Designing a nanobody against integration host factor subunit beta

The target is integration host factor subunit beta from an unclassified Candidatus Accumulibacter: MTMTMKTNDLIDLTTRITGIPEVFVRDAIETALLVIIDALAEDETVKLRGLGKFSVRRRLPMLGVIPGGELECSIKGPRVPHFSGAEKLQAELNLRRGG

The starting nanobody, numbered sequentially along its chain, is: QVQLVESGGGLVQPGGSLRLSCAASGSIGRVMRSGWYRQAPGKQRELVAHIRPLGRTNYADSVKGRFTISRDNAKNTVYLQMNSLKPEDTAVYYCNEKRLRRKGGKKGPLTPEDSWGQGTQVTVSS

Backbone model:
Amino acid sequence: MTMTMKTNDLIDLTTRITGIPEVFVRDAIETALLVIIDALAEDETVKLRGLGKFSVRRRLPMLGVIPGGELECSIKGPRVPHFSGAEKLQAELNLRRGG
Amino acid sequence: QVQLVESGGGLVQPGGSLRLSCAASGSIGRVMRSGWYRQAPGKQRELVAHIRPLGRTNYADSVKGRFTISRDNAKNTVYLQMNSLKPEDTAVYYCNEKRLRRKGGKKGPLTPEDSWGQGTQVTVSS
């Protein structure tokens, strides 16, 4: 069984670690997530120090052959989210046991 | 439950100026973003400008340097100052606000709600 941290787990852990009352932690985390979503919807990049960069990309236009054999660029692909991990995150993933 | 009322539209000559206002009333959530969109006949609605808290603004390339968005939080009003107007700016201008409200009690989801005004006509013509 795969362990998954859900949003409520993140809120509960953050509350416990910080000692800030849960209601304020919940409001802050949920608001931050919604601000990130809103920025991405407007094609803004969101860079979070130590974690990585969220951006929006279009999938590549598909080239197709139409009746008659001509090559034609297809309709634009959908916009999709993309995440690129920070250098420090990459290092953390690979060095946590080497210390 | 939020009502947005635009004003300030009208007919103006090229090179002229207009100032649009959008006043919010009703049950107030927390404002995440306010903005102006426009729709010309036969075209899709497009972003003109938006403003987030702390004065973070974004403008369509076609209006940069000519239009300025601002917000008066005490009056719950967002403004669009439009200078050096061109015939291409002719459109219905719509105010939009995205607000956050928590639904379903203290642990219910924090939910974005989009509100739109009715639109105000801006016509730039000789």

All structures here, and all gains, losses and neutral effects, are computed estimates rather than measurements.

The first candidate, p.Met32Ile + p.His50Ala + p.Pro112Tyr, is a predicted loss against its parent, the starting nanobody. In CDR1, Met32 lies against target Leu34, Val35 and Asp38, whereas the branched isoleucine keeps only Asp38. Ala50 in CDR2 gives up a faint contact with target Glu42, and binder Arg33 stops packing on Asp38. In CDR3, Tyr112 reaches further than proline, adding packing and backbone hydrogen bonds around target Leu34 and Asp38, but this evidently does not compensate.

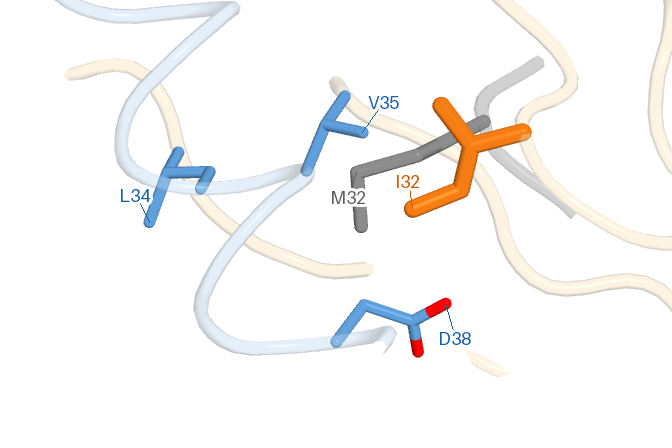
Position 32 in p.Met32Ile is shown with Leu34, Val35 and Asp38, with the old side chain gray, the new one orange and target residues blue. Dashes in these pictures mark polar contacts in a single prediction; the text follows the consensus of the predictions, so the two can differ.

Combining p.Arg30Phe + p.Arg102Gly + p.Leu110Lys gives a large predicted loss. In the parent, Arg30 of CDR1 forms a salt bridge with target Asp27, and Arg102 of CDR3 pairs with Asp27 and Glu30. Binder Leu110 rests on target Glu30, Thr31 and Leu34. The candidate has no reliable binding pose, plausibly because it removes positive charges and a hydrophobic contact together.

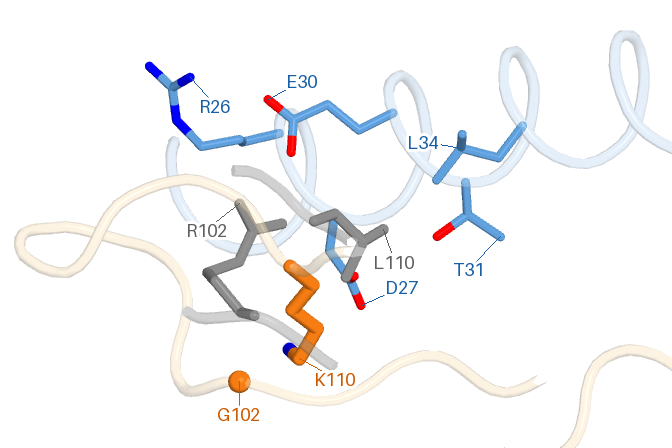
The replacements p.Leu110Lys and p.Arg102Gly are overlaid on the parent's pose beside target Arg26, Asp27, Glu30, Thr31 and Leu34.

With p.Arg33Met + p.Lys107Gly, the predicted loss is again large. Arg33 in CDR1 both packs against target Asp38 and pairs with its charge, while Lys107 in CDR3 only grazes target Glu22 and Arg26. Methionine is long but neutral, so the missing salt bridge is the likelier reason that the model cannot place this binder with confidence.

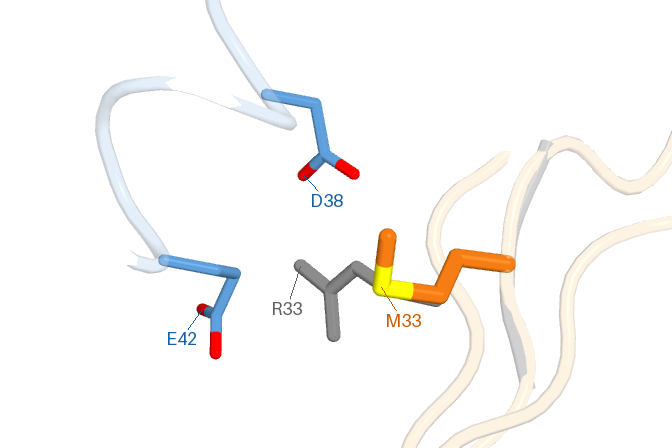
The replacement p.Arg33Met is overlaid on the parent's pose near target Asp38 and Glu42.

The pair p.His50Asn + p.Leu100Ser brings a predicted gain. Where histidine hardly reaches target Glu42, Asn50 makes a hydrogen bond, a natural role for an amide facing a carboxylate. In CDR3, Ser100 keeps only a trace of leucine's packing on target Leu34. Binder Lys98 now packs on target Asp38, while Met32 ceases to. The new hydrogen bond may explain the gain, though neither replacement is tested alone. This candidate becomes the parent.

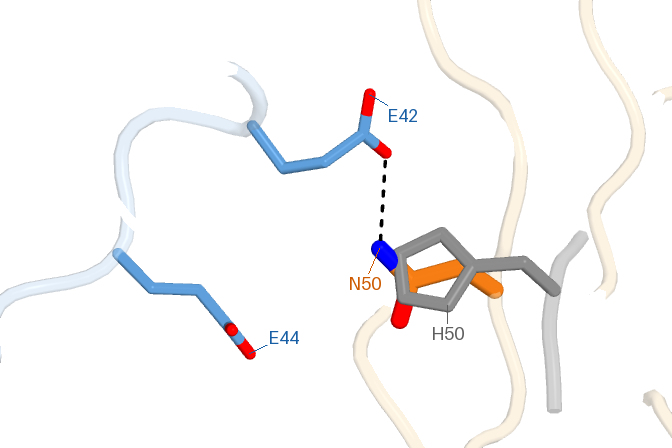
The replacement p.His50Asn is shown with target Glu42 and Glu44.

A large predicted loss follows p.Met32Phe + p.Asn58Lys + p.Leu110Gly. Phe32 trades target Leu34 for Asp38 while keeping Val35, and Gly110 has no side chain to fill leucine's place on the target helix. In CDR2, Asn58's hydrogen bond to target Glu44 gives way to one from lysine to the backbone of Glu42, and binder Asn50 loses its bond to Glu42. Both the hydrophobic and the polar contacts appear to suffer.

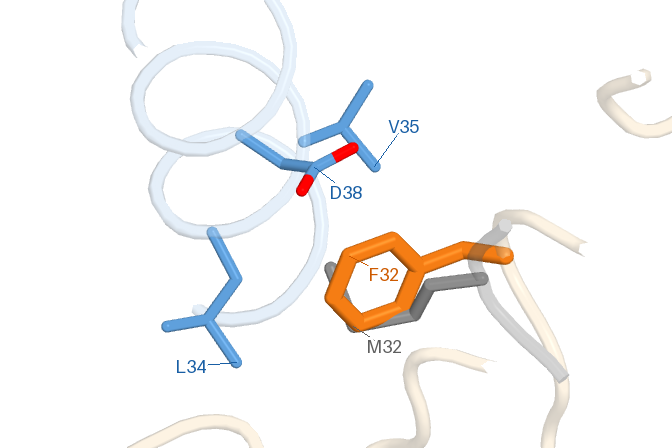
The replacement p.Met32Phe is shown with target Leu34, Val35 and Asp38.

For p.Lys103Ile + p.Lys107Gly, the prediction is essentially unchanged. Neither CDR3 position holds a steady target contact before or after, which suggests that these lysines are dispensable here. The parent is retained.

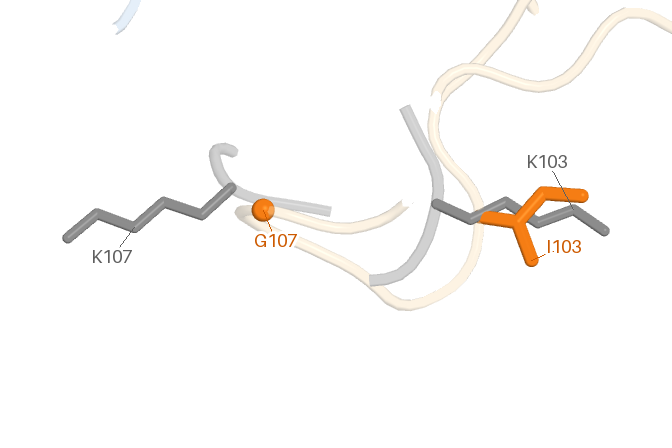
The replacements p.Lys107Gly and p.Lys103Ile are shown, with no target residue close enough to draw.

Next, p.Arg52Gly + p.Pro112Glu produces a large predicted loss. The parent's Arg52, in CDR2, forms salt bridges with target Asp38 and Glu44 and packs on Ala39, while its Pro112 sits on target Leu34. No dependable pose remains. Glycine supplies none of arginine's interactions, and glutamate is probably unwelcome beside a leucine on an otherwise acidic surface.

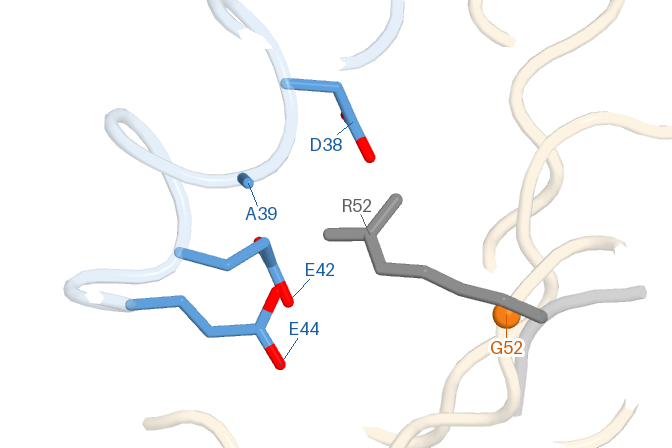
The replacement p.Arg52Gly is overlaid on the parent's pose with target Asp38, Ala39, Glu42 and Glu44.

The candidate p.Lys98Asn + p.Lys106Phe also shows a large predicted loss. Lys98 in CDR3 lies against target Asp38 and forms a salt bridge with it, whereas binder Lys106 has no stable partner. The new pose is too uncertain to read, but the shorter, uncharged side chain at 98 is the natural suspect.

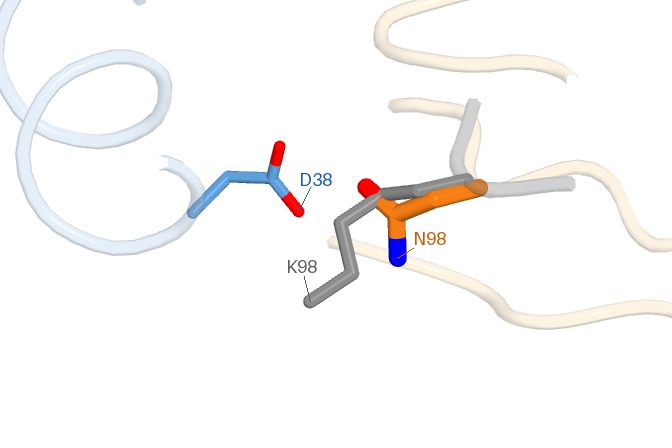
The replacement p.Lys98Asn is shown with target Asp38.

Making p.Arg52Pro + p.Asn58Arg + p.Leu110Thr leads to a large predicted loss. It disturbs Arg52's salt bridges to target Asp38 and Glu44, Asn58's hydrogen bond to Glu44, and Leu110's packing on the target helix. Proline may also strain CDR2. The added arginine does not rescue a credible pose, so the placement of a charge may matter as much as its presence.

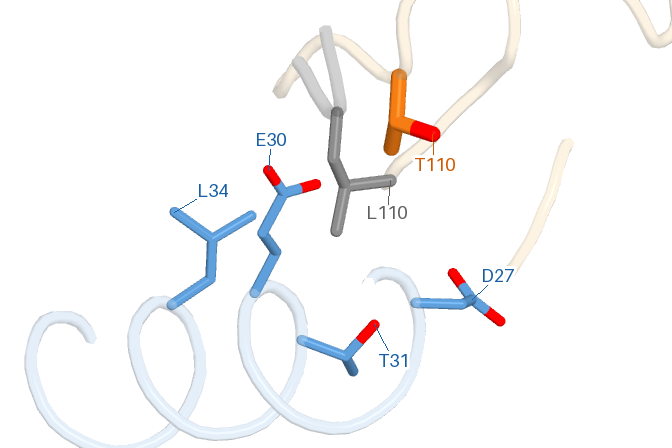
The replacement p.Leu110Thr is overlaid on the parent's pose with target Asp27, Glu30, Thr31 and Leu34.

The predicted loss for p.Met32Asn + p.Arg52Lys is large. Asparagine puts a polar group where methionine meets target Leu34 and Val35. Lysine keeps the charge at 52 but lacks the broad guanidinium group that spans target Asp38 and Glu44. Either change could account for the lack of a trustworthy pose.

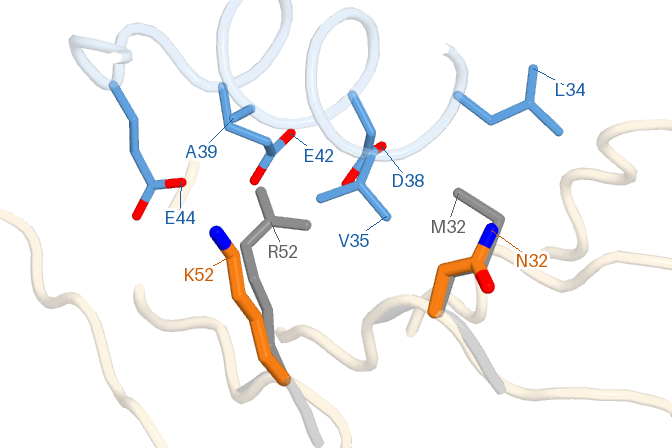
The replacements p.Arg52Lys and p.Met32Asn are overlaid on the parent's pose with target Leu34, Val35, Asp38, Ala39, Glu42 and Glu44.

Introducing p.Arg33Asn + p.Ser100Gly results in a large predicted loss. The parent's Arg33 packs on target Asp38 and Glu42 and pairs with Asp38, while its Ser100 merely brushes Leu34. As with methionine earlier, a neutral residue at 33 accompanies an unreliable pose, which points to a need for the positive charge.

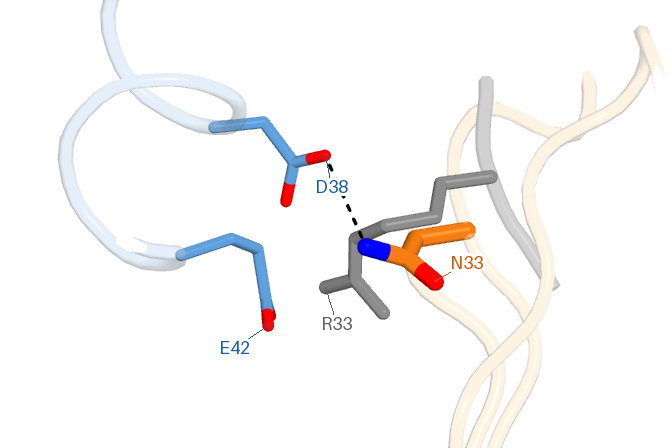
The replacement p.Arg33Asn is shown with target Asp38 and Glu42.

From p.Lys98Gln + p.Lys103Gly comes another large predicted loss. Glutamine is closer to lysine in length than asparagine is, yet it cannot form the salt bridge to target Asp38, and the binder's placement is again uncertain. Binder Lys103 has no steady contact and has already tolerated isoleucine, so position 98 is the likelier cause.

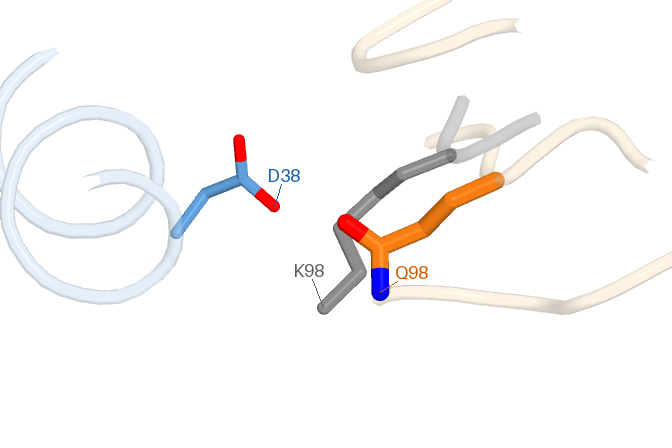
The replacement p.Lys98Gln is shown with target Asp38.

The combination p.Met32Leu + p.Lys106Pro + p.Asp114Gly yields a predicted gain. Leu32 only lightly touches target Thr31, Leu34 and Val35, where methionine packed on the latter two. CDR3 positions 106 and 114 have no steady target contact in either design, but binder Arg33 gains a salt bridge to target Glu42. Proline might stiffen the loop, and removing an aspartate might suit the acidic target, although the contributions cannot be separated. This candidate is the new parent.

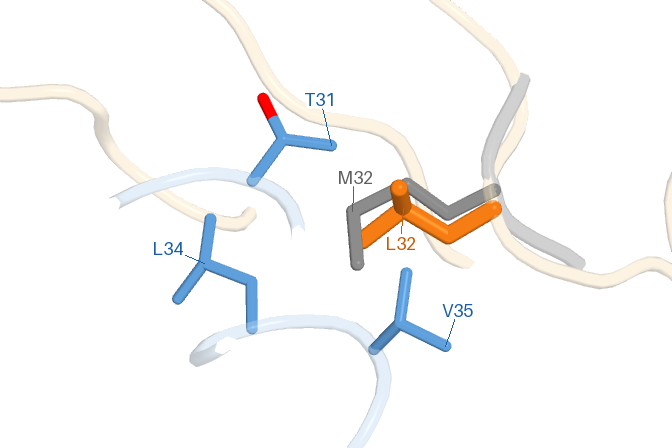
The replacement p.Met32Leu is shown with target Thr31, Leu34 and Val35.

With p.Arg102Ala + p.Lys107Gln, the result is a large predicted loss. Alanine cannot reproduce Arg102's salt bridges to target Asp27 and Glu30, and no convincing pose emerges. Binder Lys107 only skims target Glu22 and has been replaced before without penalty, so the arginine probably matters more.

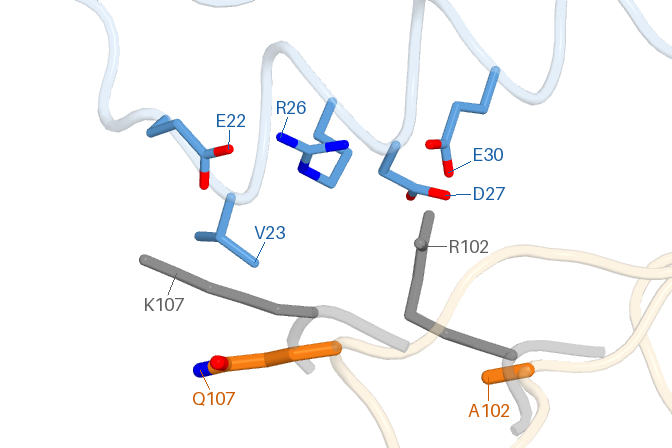
The replacements p.Arg102Ala and p.Lys107Gln are shown with target Glu22, Val23, Arg26, Asp27 and Glu30.

The pair p.Arg102Thr + p.Pro106Asp likewise gives a large predicted loss. Threonine is too short and lacks the charge to stand in for arginine at target Asp27 and Glu30. Binder Pro106 has no lasting contact, but aspartate there adds negative charge that could compound the problem. The pose is again unresolved.

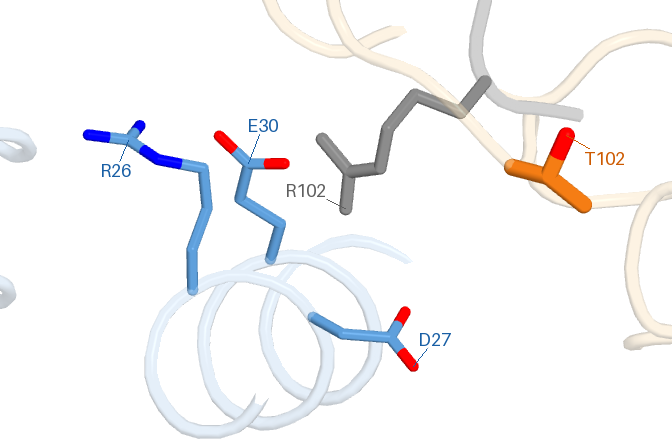
The replacement p.Arg102Thr is shown with target Arg26, Asp27 and Glu30.

A predicted gain accompanies p.Leu54Asn + p.Lys103Ile. Neither position 54 in CDR2 nor 103 in CDR3 steadily contacts the target before or after, and binder Lys98 actually loses its salt bridge to target Asp38. The contacts therefore do not explain this result. Ile103 appeared earlier in a neutral candidate, which hints at Asn54 without isolating it. Both replacements pass into the new parent.

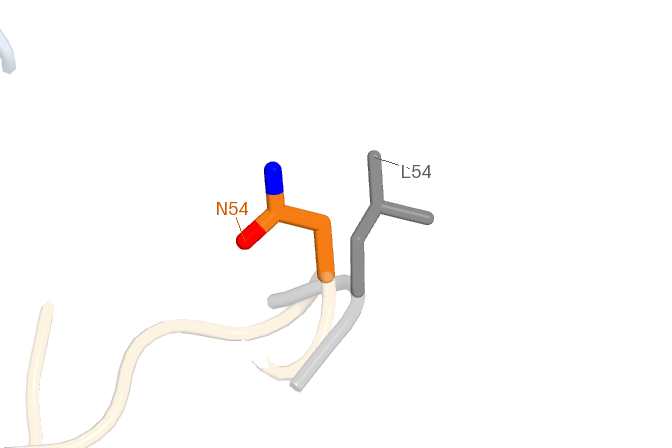
The replacement p.Leu54Asn is shown, with no target residue close enough to draw.

For p.Asn50Met + p.Arg52Tyr, the predicted loss is large. Met50 packs against target Glu42 in place of hydrogen bonding to it. Tyr52 hydrogen bonds to target Glu44 but gives up arginine's salt bridge to Asp38 and its packing on Ala39. Binder Asn58 loses its bond to Glu44, although Lys98 recovers its salt bridge. These acidic residues seem to prefer polar and charged partners to added bulk.

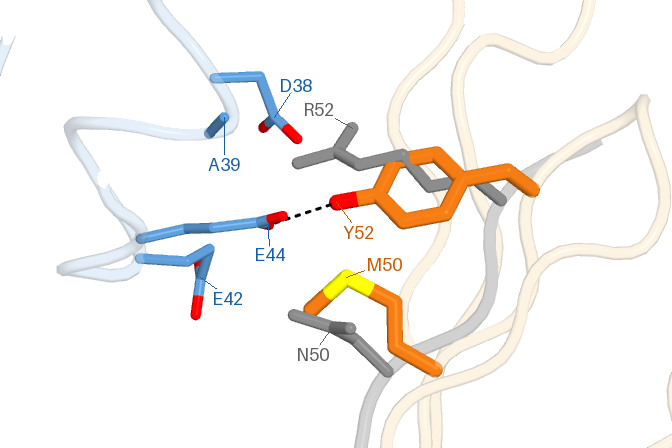
The replacements p.Arg52Tyr and p.Asn50Met are shown with target Asp38, Ala39, Glu42 and Glu44.

The candidate p.Arg56Thr + p.Lys107Arg incurs a large predicted loss. Arg56 in CDR2 forms a salt bridge with target Glu44, whereas threonine finds no steady partner. Nor does Arg107, where lysine had grazed target Glu22. The nanobody adopts a different pose, suggesting that Arg56 helps fix its orientation.

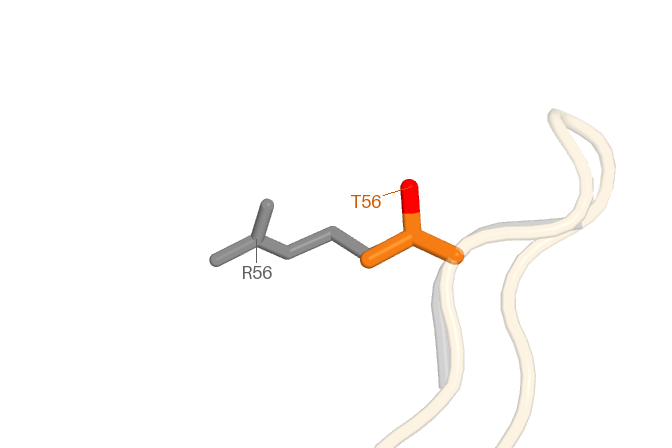
The replacement p.Arg56Thr is shown with the parent overlaid on the new pose, and no target residue is close enough to draw.

Restoring two starting residues with p.Asn50His + p.Pro106Lys causes a large predicted loss. The hydrogen bond from position 50 to target Glu42 disappears, and in an altered pose histidine makes only slight contact with target Glu30. Position 106 still has no steady partner. This supports a role for Asn50, though an effect of Pro106 on loop shape cannot be excluded.

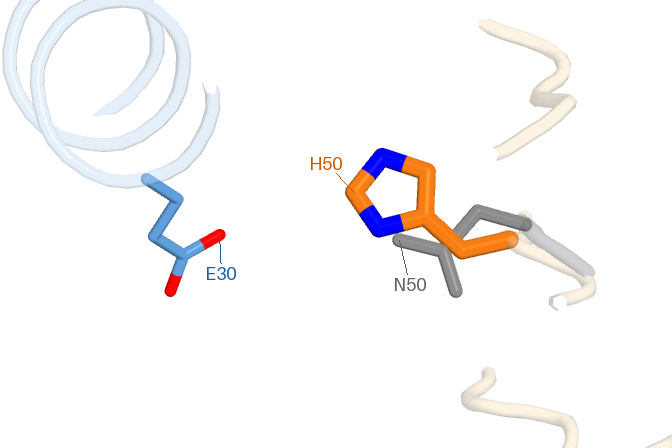
The replacement p.Asn50His is shown near target Glu30, with the parent overlaid on the new pose.

The best design is thus the parent carrying p.Met32Leu + p.His50Asn + p.Leu54Asn + p.Leu100Ser + p.Lys103Ile + p.Lys106Pro + p.Asp114Gly. It shows a large predicted gain over the start, and its interface is modelled with confidence.

Its sequence is: QVQLVESGGGLVQPGGSLRLSCAASGSIGRVLRSGWYRQAPGKQRELVANIRPNGRTNYADSVKGRFTISRDNAKNTVYLQMNSLKPEDTAVYYCNEKRSRRIGGPKGPLTPEGSWGQGTQVTVSS

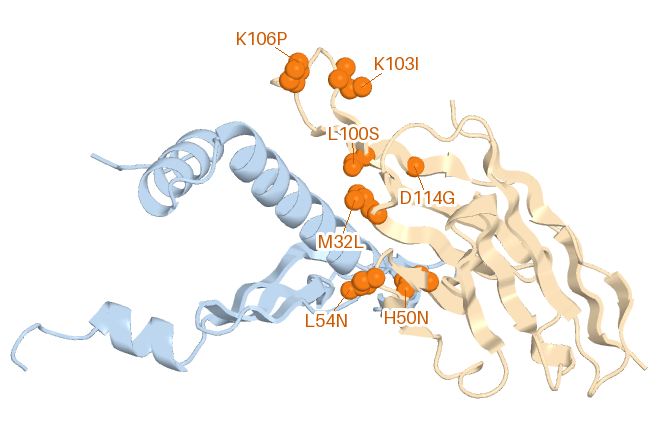
The final complex is shown with the target pale blue, the binder pale orange and side chains that differ from the start as orange spheres.

The predictions favor a binder that meets this target's acidic, largely helical face with well-placed arginines. Binder Arg30 and Arg102 pair with target Asp27, and Arg102 also with Glu30. Arg33 pairs with Asp38 and Glu42, Arg52 with Asp38, and Arg56 with Glu44. Binder Lys98 is worth keeping against Asp38, even though it ends with packing alone. Neutral hydrogen bond donors complete this side of the interface: binder Asn50 and framework Tyr37 for target Glu42, and binder Asn58 for Glu44.

Around target Leu34, the predictions favor nonpolar side chains of moderate size, with binder Leu110 and Pro112 providing the packing and leucine accepted at 32. Binder positions 54, 100, 103, 106 and 114 offer some room for change, with little or no direct contact in the best design. Since replacements always come in groups, individual preferences remain inferences. They argue against removing the interface arginines or Lys98, exchanging Asn50 for a bulkier residue, and placing polar residues or glycine at 110 or an acid at 112.